# Refining a minibinder against a Pedobacter aminopeptidase

The target was an M18 family aminopeptidase from Pedobacter, possibly just one domain of it. Its binding site spanned strands and loops, mixing hydrophobic and charged side chains.

Target sequence: MENIIQQINQKYEGEINHIQKVGKVEISITLNRDVKTADFAQKLQDDLVKIIDELTIVKINIVDADGNLCDTFSSNQ

Starting binder, 80 residues: SPLITPAELEEYVEMAQELLDQASKSTDPKDRKIYLDMAKDLVERVAARAASQMALDKAAEDPGEMRFLVLKMKLAVEAQ

Modelled complex:
């Protein structure tokens, strides 16, 4: 889990406000205010296919700066 | 590697149990499907050691069968 969080934080530095572990296999990614959440969610889904060998199974929630849930998907989708 | 340590197997069982619990609590069909698909993936990773392919096919369509497979995985860990 922490390895996945670290990789995502490093890759998207400047776009992510914080990542919160909300369960054993679930994280919430809160984005900075100027980030378009749908574009980020699609970009992350595309990038996970390229780095899947390094990732465990995790459910990912994309949250905007106001706390609204904008998208949810798993690392194996 | 086809070899899974007892600690790794126990971790997969705990993850699958949490996913099934979250699925049972979810009122959103999209969230429930995501949790069940993740649990199925975990069970498939240990299938050669803990469950038959026929049991996995049933579990993919029935949460009760998935819980049964997770119980079988837990019993297999305790037998080691």
């Amino acid at each position: 889990m922490e390895n996945i969080i670290q990789q995502i934080n490093q890759k998207y530095e400047g776009e992510i406000n914080h990542i919160q572990k909300v369960g054993k296999v679930e994280i919430s990614i809160t984005l900075n205010r100027d980030v378009k959440t749908a574009d980020f969610a699609q970009k992350l889904q595309d990038d996970l296919v390229k780095i899947i060998d390094e990732l465990t199974i995790v459910k990912i929630n994309i949250v905007d700066a106001d706390g609204n849930l904008c998208d949810t998907f798993s690392s194996n989708q | 590697s086809p070899l899974i340590t007892p600690a790794e197997l126990e971790e997969y069982v705990e993850m699958a149990q949490e996913l099934l619990d979250q699925a049972s609590k979810s009122t959103d069909p999209k969230d429930r499907k995501i949790y069940l698909d993740m649990a199925k993936d975990l069970v498939e990773r240990v299938a050669a050691r803990a469950a038959s392919q026929m049991a996995l096919d049933k579990a993919a369509e029935d949460p009760g069968e998935m819980r049964f497979l997770v119980l079988k995985m837990k019993l297999a860990v305790e037998a080691q």

Two binder helices covered target Val25 and Ile57 and reached the charged target residues Lys24, Glu26, Lys59 and Asp71. All structures and outcomes here were computed, not measured. Each round began from the current lead, initially the starting binder.

## Round 1: Glu14 and Glu18

The binder received glutamine in place of Glu14 and leucine in place of Glu18. Both glutamates had engaged target Lys24, Glu14 by a salt bridge and Glu18 by a hydrogen bond to its backbone. With these swaps introduced, the prediction was looser binding. No reliable pose emerged, but removing two acids beside a lysine plausibly cost attraction.

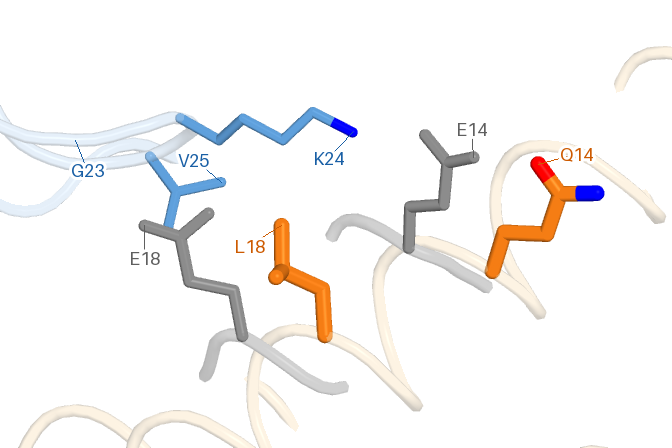
Gln14 and Leu18 near target Lys24, with old side chains gray, new ones orange and target residues blue. In every panel, a dashed line is a polar contact in that particular model; only those that persist from model to model count as bonds in the text.

## Round 2: Glu18 and Leu42

Glutamine went in place of Glu18, a partner of target Lys24, and phenylalanine in place of Leu42, which rested on target Ile57. When the binder carried both, its predicted affinity fell. Its placement was uncertain; either lost charge or added bulk could have been responsible.

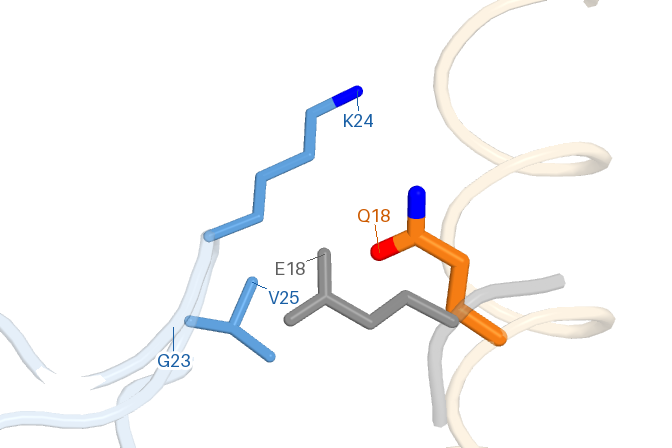
Glutamine in place of Glu18, near target Gly23, Lys24 and Val25.

## Round 3: Ile34 and Asp41

Serine went in place of Ile34, which lay against target Lys59 and Thr72, and tryptophan in place of Asp41, which touched target Ile57 and hydrogen-bonded to Asn76. The variant was dropped, being predicted to bind worse. It could not be docked reliably, though small, polar serine may have sacrificed useful packing.

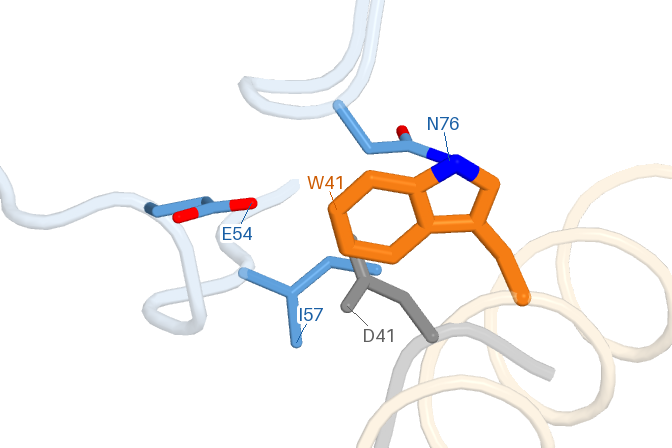
Tryptophan in place of Asp41, with target Glu54, Ile57 and Asn76.

## Round 4: Gln22 and Asp41

Methionine went in place of Gln22, which had no stable partner, and glutamate in place of Asp41, beside target Ile57 and Asn76. The pair seemed inconsequential for predicted binding, and the current lead stayed. Met22 grazed target Glu26, while Glu41 kept the Ile57 contact without the hydrogen bond, suggesting that this bond was dispensable here.

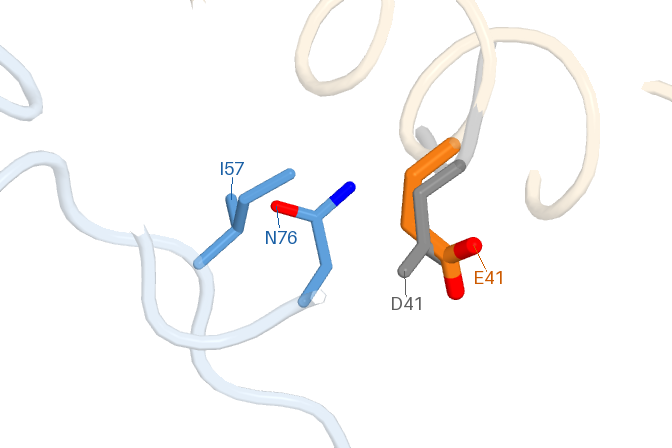
Glutamate in place of Asp41, with target Ile57 and Asn76.

## Round 5: Glu14 and Tyr35

The swaps were lysine in place of Glu14, which paired with target Lys24, and glycine in place of Tyr35, which hydrogen-bonded to target Glu26 and leaned on Lys59. The computation marked them as a likely setback and gave no dependable pose. Lys14 may have repelled target Lys24, while glycine removed the ring and perhaps destabilized the helix.

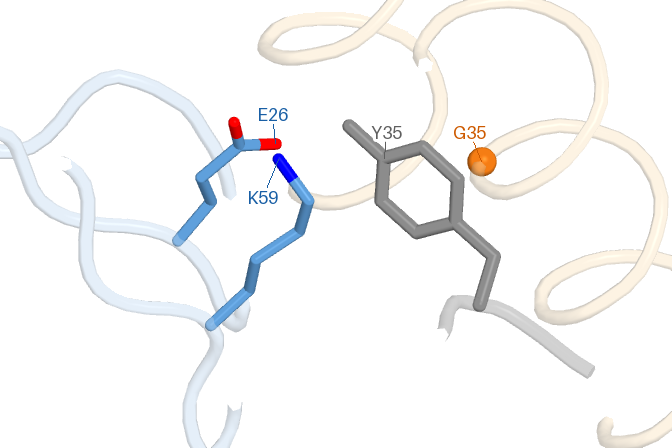
Glycine in place of Tyr35, overlaid on the earlier pose beside target Glu26 and Lys59.

## Round 6: Lys30 and Arg45

Methionine went in place of Lys30, which formed a salt bridge with target Asp71, and leucine in place of Arg45, which touched target Ile57. On this prediction, the swaps made binding weaker. The geometry was unresolved, but uncharged methionine could not have preserved the bridge, a possible cause.

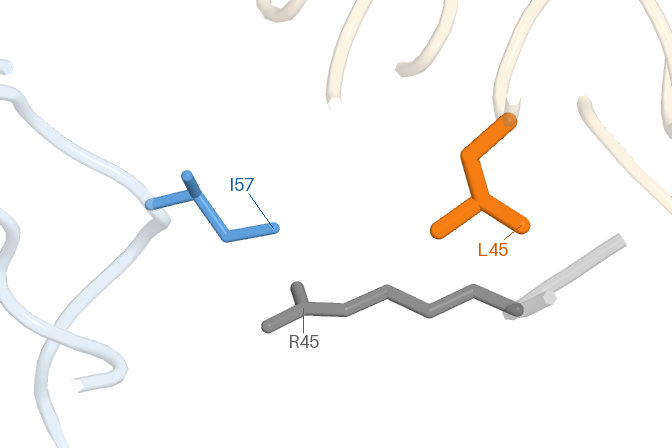
Leucine in place of Arg45, overlaid on the earlier pose beside target Ile57.

## Round 7: Met15 and Gln22

Isoleucine went in place of Met15, which lay against target Lys24 and Val25, and lysine in place of the unpartnered Gln22. Introducing them gave tighter predicted binding, and the variant became the current lead.

Ile15 kept the same neighbors. Lys22 gained a salt bridge with target Glu26 and a hydrogen bond to the backbone of target Val22. These links, unavailable to the methionine of round 4, offered a likely explanation, although neither swap was tested alone.

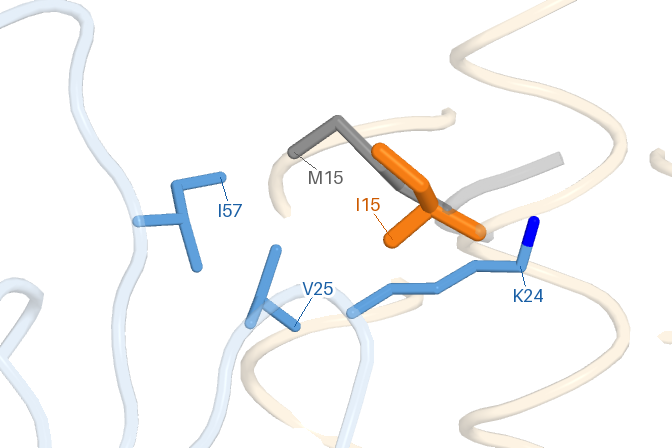
Isoleucine in place of Met15, with target Lys24, Val25 and Ile57.

## Round 8: Pro6 and Asp31

Leucine went in place of Pro6, which made no lasting target contact, and threonine in place of Asp31, which formed a salt bridge with target Lys59. With both in the binder, predicted affinity fell sharply. No trustworthy pose resulted, but losing the charge opposite Lys59 was a plausible cause.

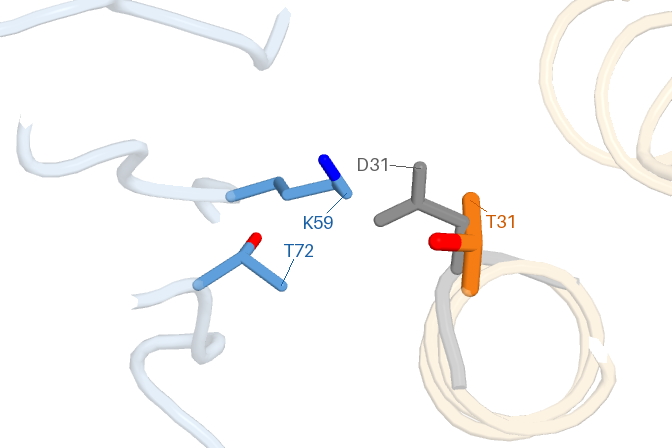
Threonine in place of Asp31, with target Lys59 and Thr72.

## Round 9: Met54 and Leu56

The binder received leucine in place of Met54, in its second helix, and serine in place of Leu56, in a loop. Neither original residue had steadily touched the target. The variant was a keeper, predicted to bind far better, and became the current lead.

The new residues also lacked steady target contacts, so direct interactions did not explain the gain. An effect on the binder's own shape was conceivable.

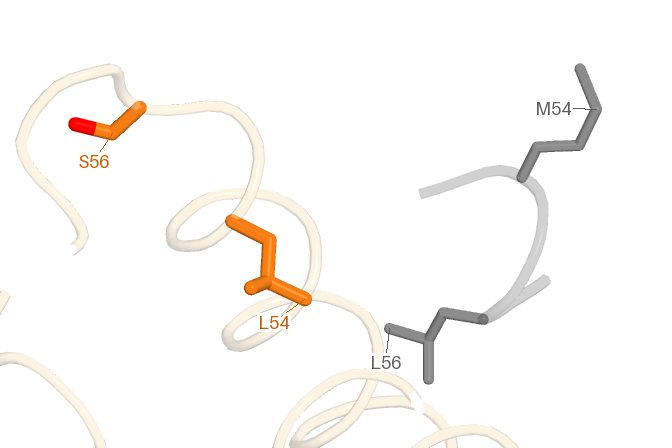
Leucine in place of Met54 and serine in place of Leu56, with the old binder overlaid on the new pose.

## Round 10: Asp31 and Asp41

Lysine went in place of Asp31, the partner of target Lys59, and glycine in place of Asp41, which hydrogen-bonded to target Asn76. Placed in the current lead, they seemed strongly unfavorable to modelled binding.

Lys31 found no stable partner, and Gly41 only brushed Asn76. Binder Glu18, Lys22 and Lys30 also lost their hydrogen bonds to the target backbone. Charge repulsion and a more flexible helix may have loosened the wider interface.

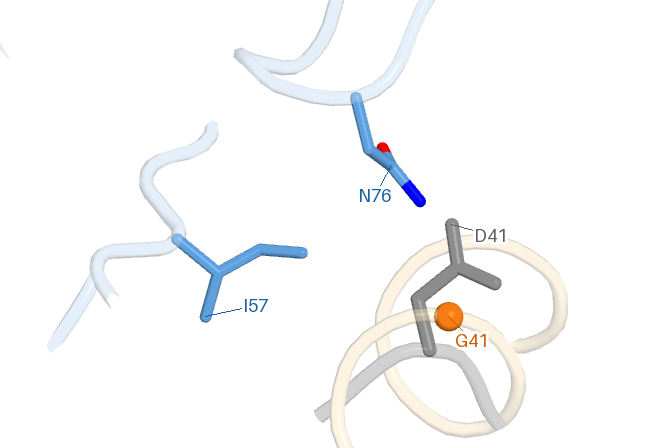
Glycine in place of Asp41, with target Ile57 and Asn76.

## Round 11: Tyr35 and Asp41

The swaps were asparagine in place of Tyr35, which contacted target Glu26 and Lys59, and tyrosine in place of Asp41, the partner of target Asn76. They were likely a setback for predicted binding.

Asn35 hydrogen-bonded to Lys59 but no longer reached Glu26, and Tyr41 lay against target Ile57 and Asn76. Binder Arg45 exchanged a backbone hydrogen bond for a salt bridge at target Glu54, while binder Lys22 lost its bond to target Val22. The gains apparently did not offset the losses.

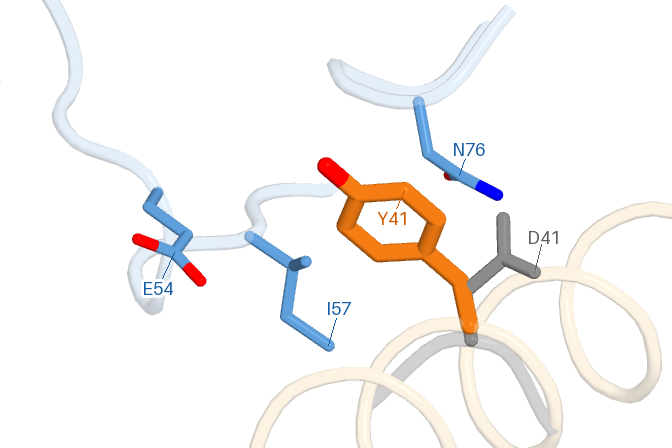
Tyrosine in place of Asp41, with target Glu54, Ile57 and Asn76.

## Round 12: Tyr12 and Arg49

Glutamate went in place of both Tyr12 and Arg49. In the current lead, each touched target Leu55, and Arg49 formed a salt bridge with target Glu54. On this prediction, binding became much weaker.

The binder adopted a different pose, with Glu12 hydrogen-bonding to the backbone of target Lys24 and Glu49 disengaged. Lost packing and repulsion from Glu54 may have driven the shift.

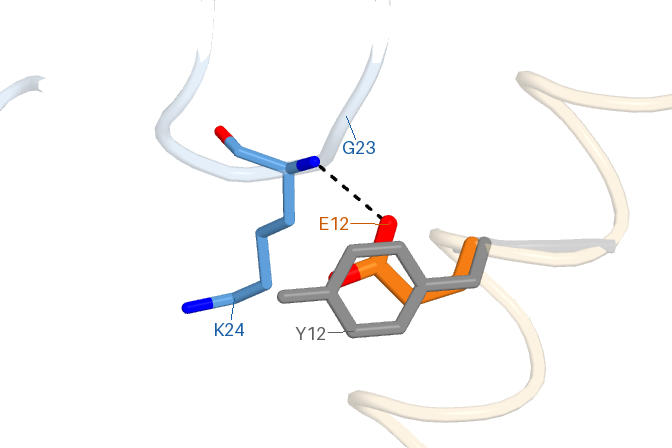
Glutamate in place of Tyr12 near target Gly23 and Lys24, with the old binder overlaid on the new pose.

## Round 13: Glu18 and Lys22

Alanine went in place of Glu18, which held target Lys24, and arginine in place of Lys22, which linked target Val22 and Glu26. Once these were introduced, predicted binding loosened. Arg22 kept the salt bridge but not the backbone hydrogen bond, and Ala18 made no steady contact. Binder Lys30 also lost its bond to target Thr72, so diminished backbone bonding was a plausible reason.

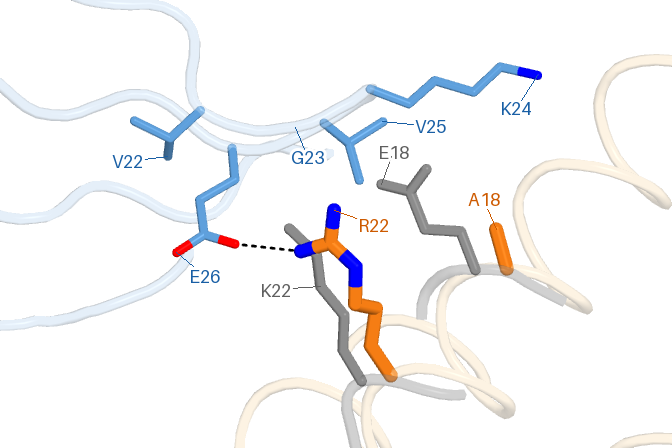
Alanine in place of Glu18 and arginine in place of Lys22, along target Val22 to Glu26.

## Round 14: Met38 and Val46

Leucine went in place of Met38, which nestled among target Ile57, Val58, Lys59 and Ser74, and alanine in place of Val46, which grazed target Leu55. When the binder carried them, computed affinity fell. Leu38 missed Val58, and among other rearrangements binder Tyr12 left Leu55. Methionine's longer, flexible chain perhaps fitted this surface better.

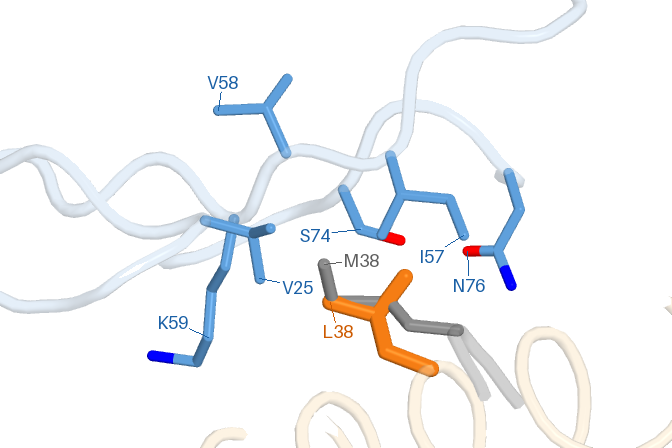
Leucine in place of Met38, with target Ile57, Val58, Lys59 and Ser74.

## Round 15: Asp31 and Ile34

Phenylalanine went in place of Asp31 and valine in place of Ile34. Both original residues had contacted target Lys59, and Ile34 also touched target Thr72. The variant was discarded, being predicted to bind far worse. No clear pose emerged, but as in rounds 8 and 10, a large decline accompanied the loss of Asp31, implicating its salt bridge.

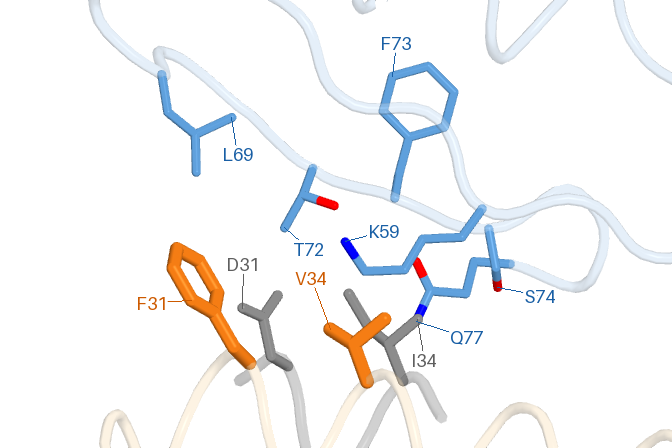
Phenylalanine in place of Asp31 and valine in place of Ile34, with target Lys59 and Thr72.

## Round 16: Val46 and Arg49

Methionine went in place of Val46, at the edge of target Leu55, and lysine in place of Arg49, which engaged target Glu54 and Leu55. The pair seemed unfavorable to predicted binding. Neither new residue held the target steadily, binder Tyr12 lost Leu55, and binder Arg45 lost its bond to Glu54's backbone. Positive charge alone may have been insufficient, or methionine may have disturbed the patch.

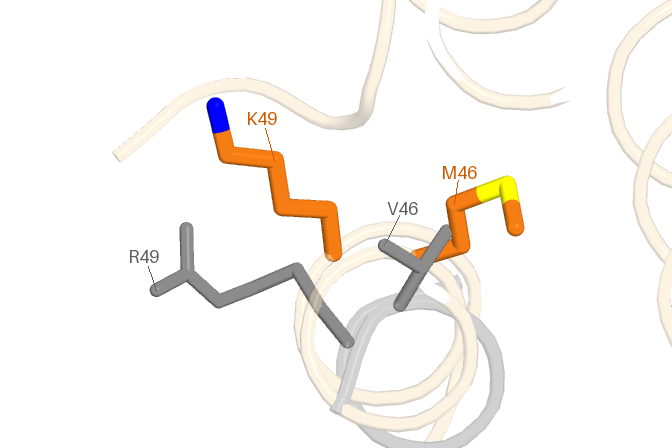
Methionine in place of Val46 and lysine in place of Arg49, with the old binder overlaid on the new pose.

## The final design

The best design came from round 9 and carried Ile15, Lys22, Leu54 and Ser56. It was predicted to bind far better than the start, with a confidently modelled interface.

Final sequence: SPLITPAELEEYVEIAQELLDKASKSTDPKDRKIYLDMAKDLVERVAARAASQLASDKAAEDPGEMRFLVLKMKLAVEAQ

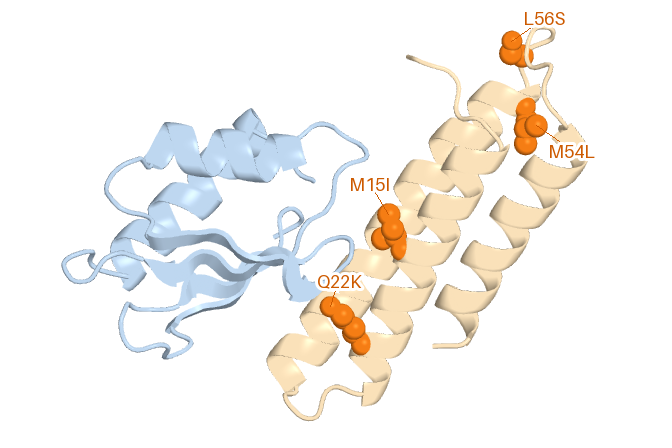
The final complex, with the target pale blue, the binder pale orange and the changed side chains as orange spheres.

## What this target wants

The predictions favored a hydrophobic center: binder Ile15 and Leu19 on target Val25, Met38 and Leu42 on target Ile57, and Ile34 on target Thr72. Aromatic side chains flanked it, Tyr35 at target Glu26 and Lys59, and Tyr12 at target Leu55.

Around this center they favored complementary charges, most consistently Asp31 opposite target Lys59. Binder Glu18, Lys22, Lys30 and Arg49 met target Lys24, Glu26, Asp71 and Glu54, respectively. Binder Leu54 and Ser56 were favored together despite making no steady target contact.

Because all swaps came in pairs, individual roles remained inferences. The predictions argued against removing or reversing the paired charges, putting glycine in the interface helix, and assuming that lysine and arginine were interchangeable.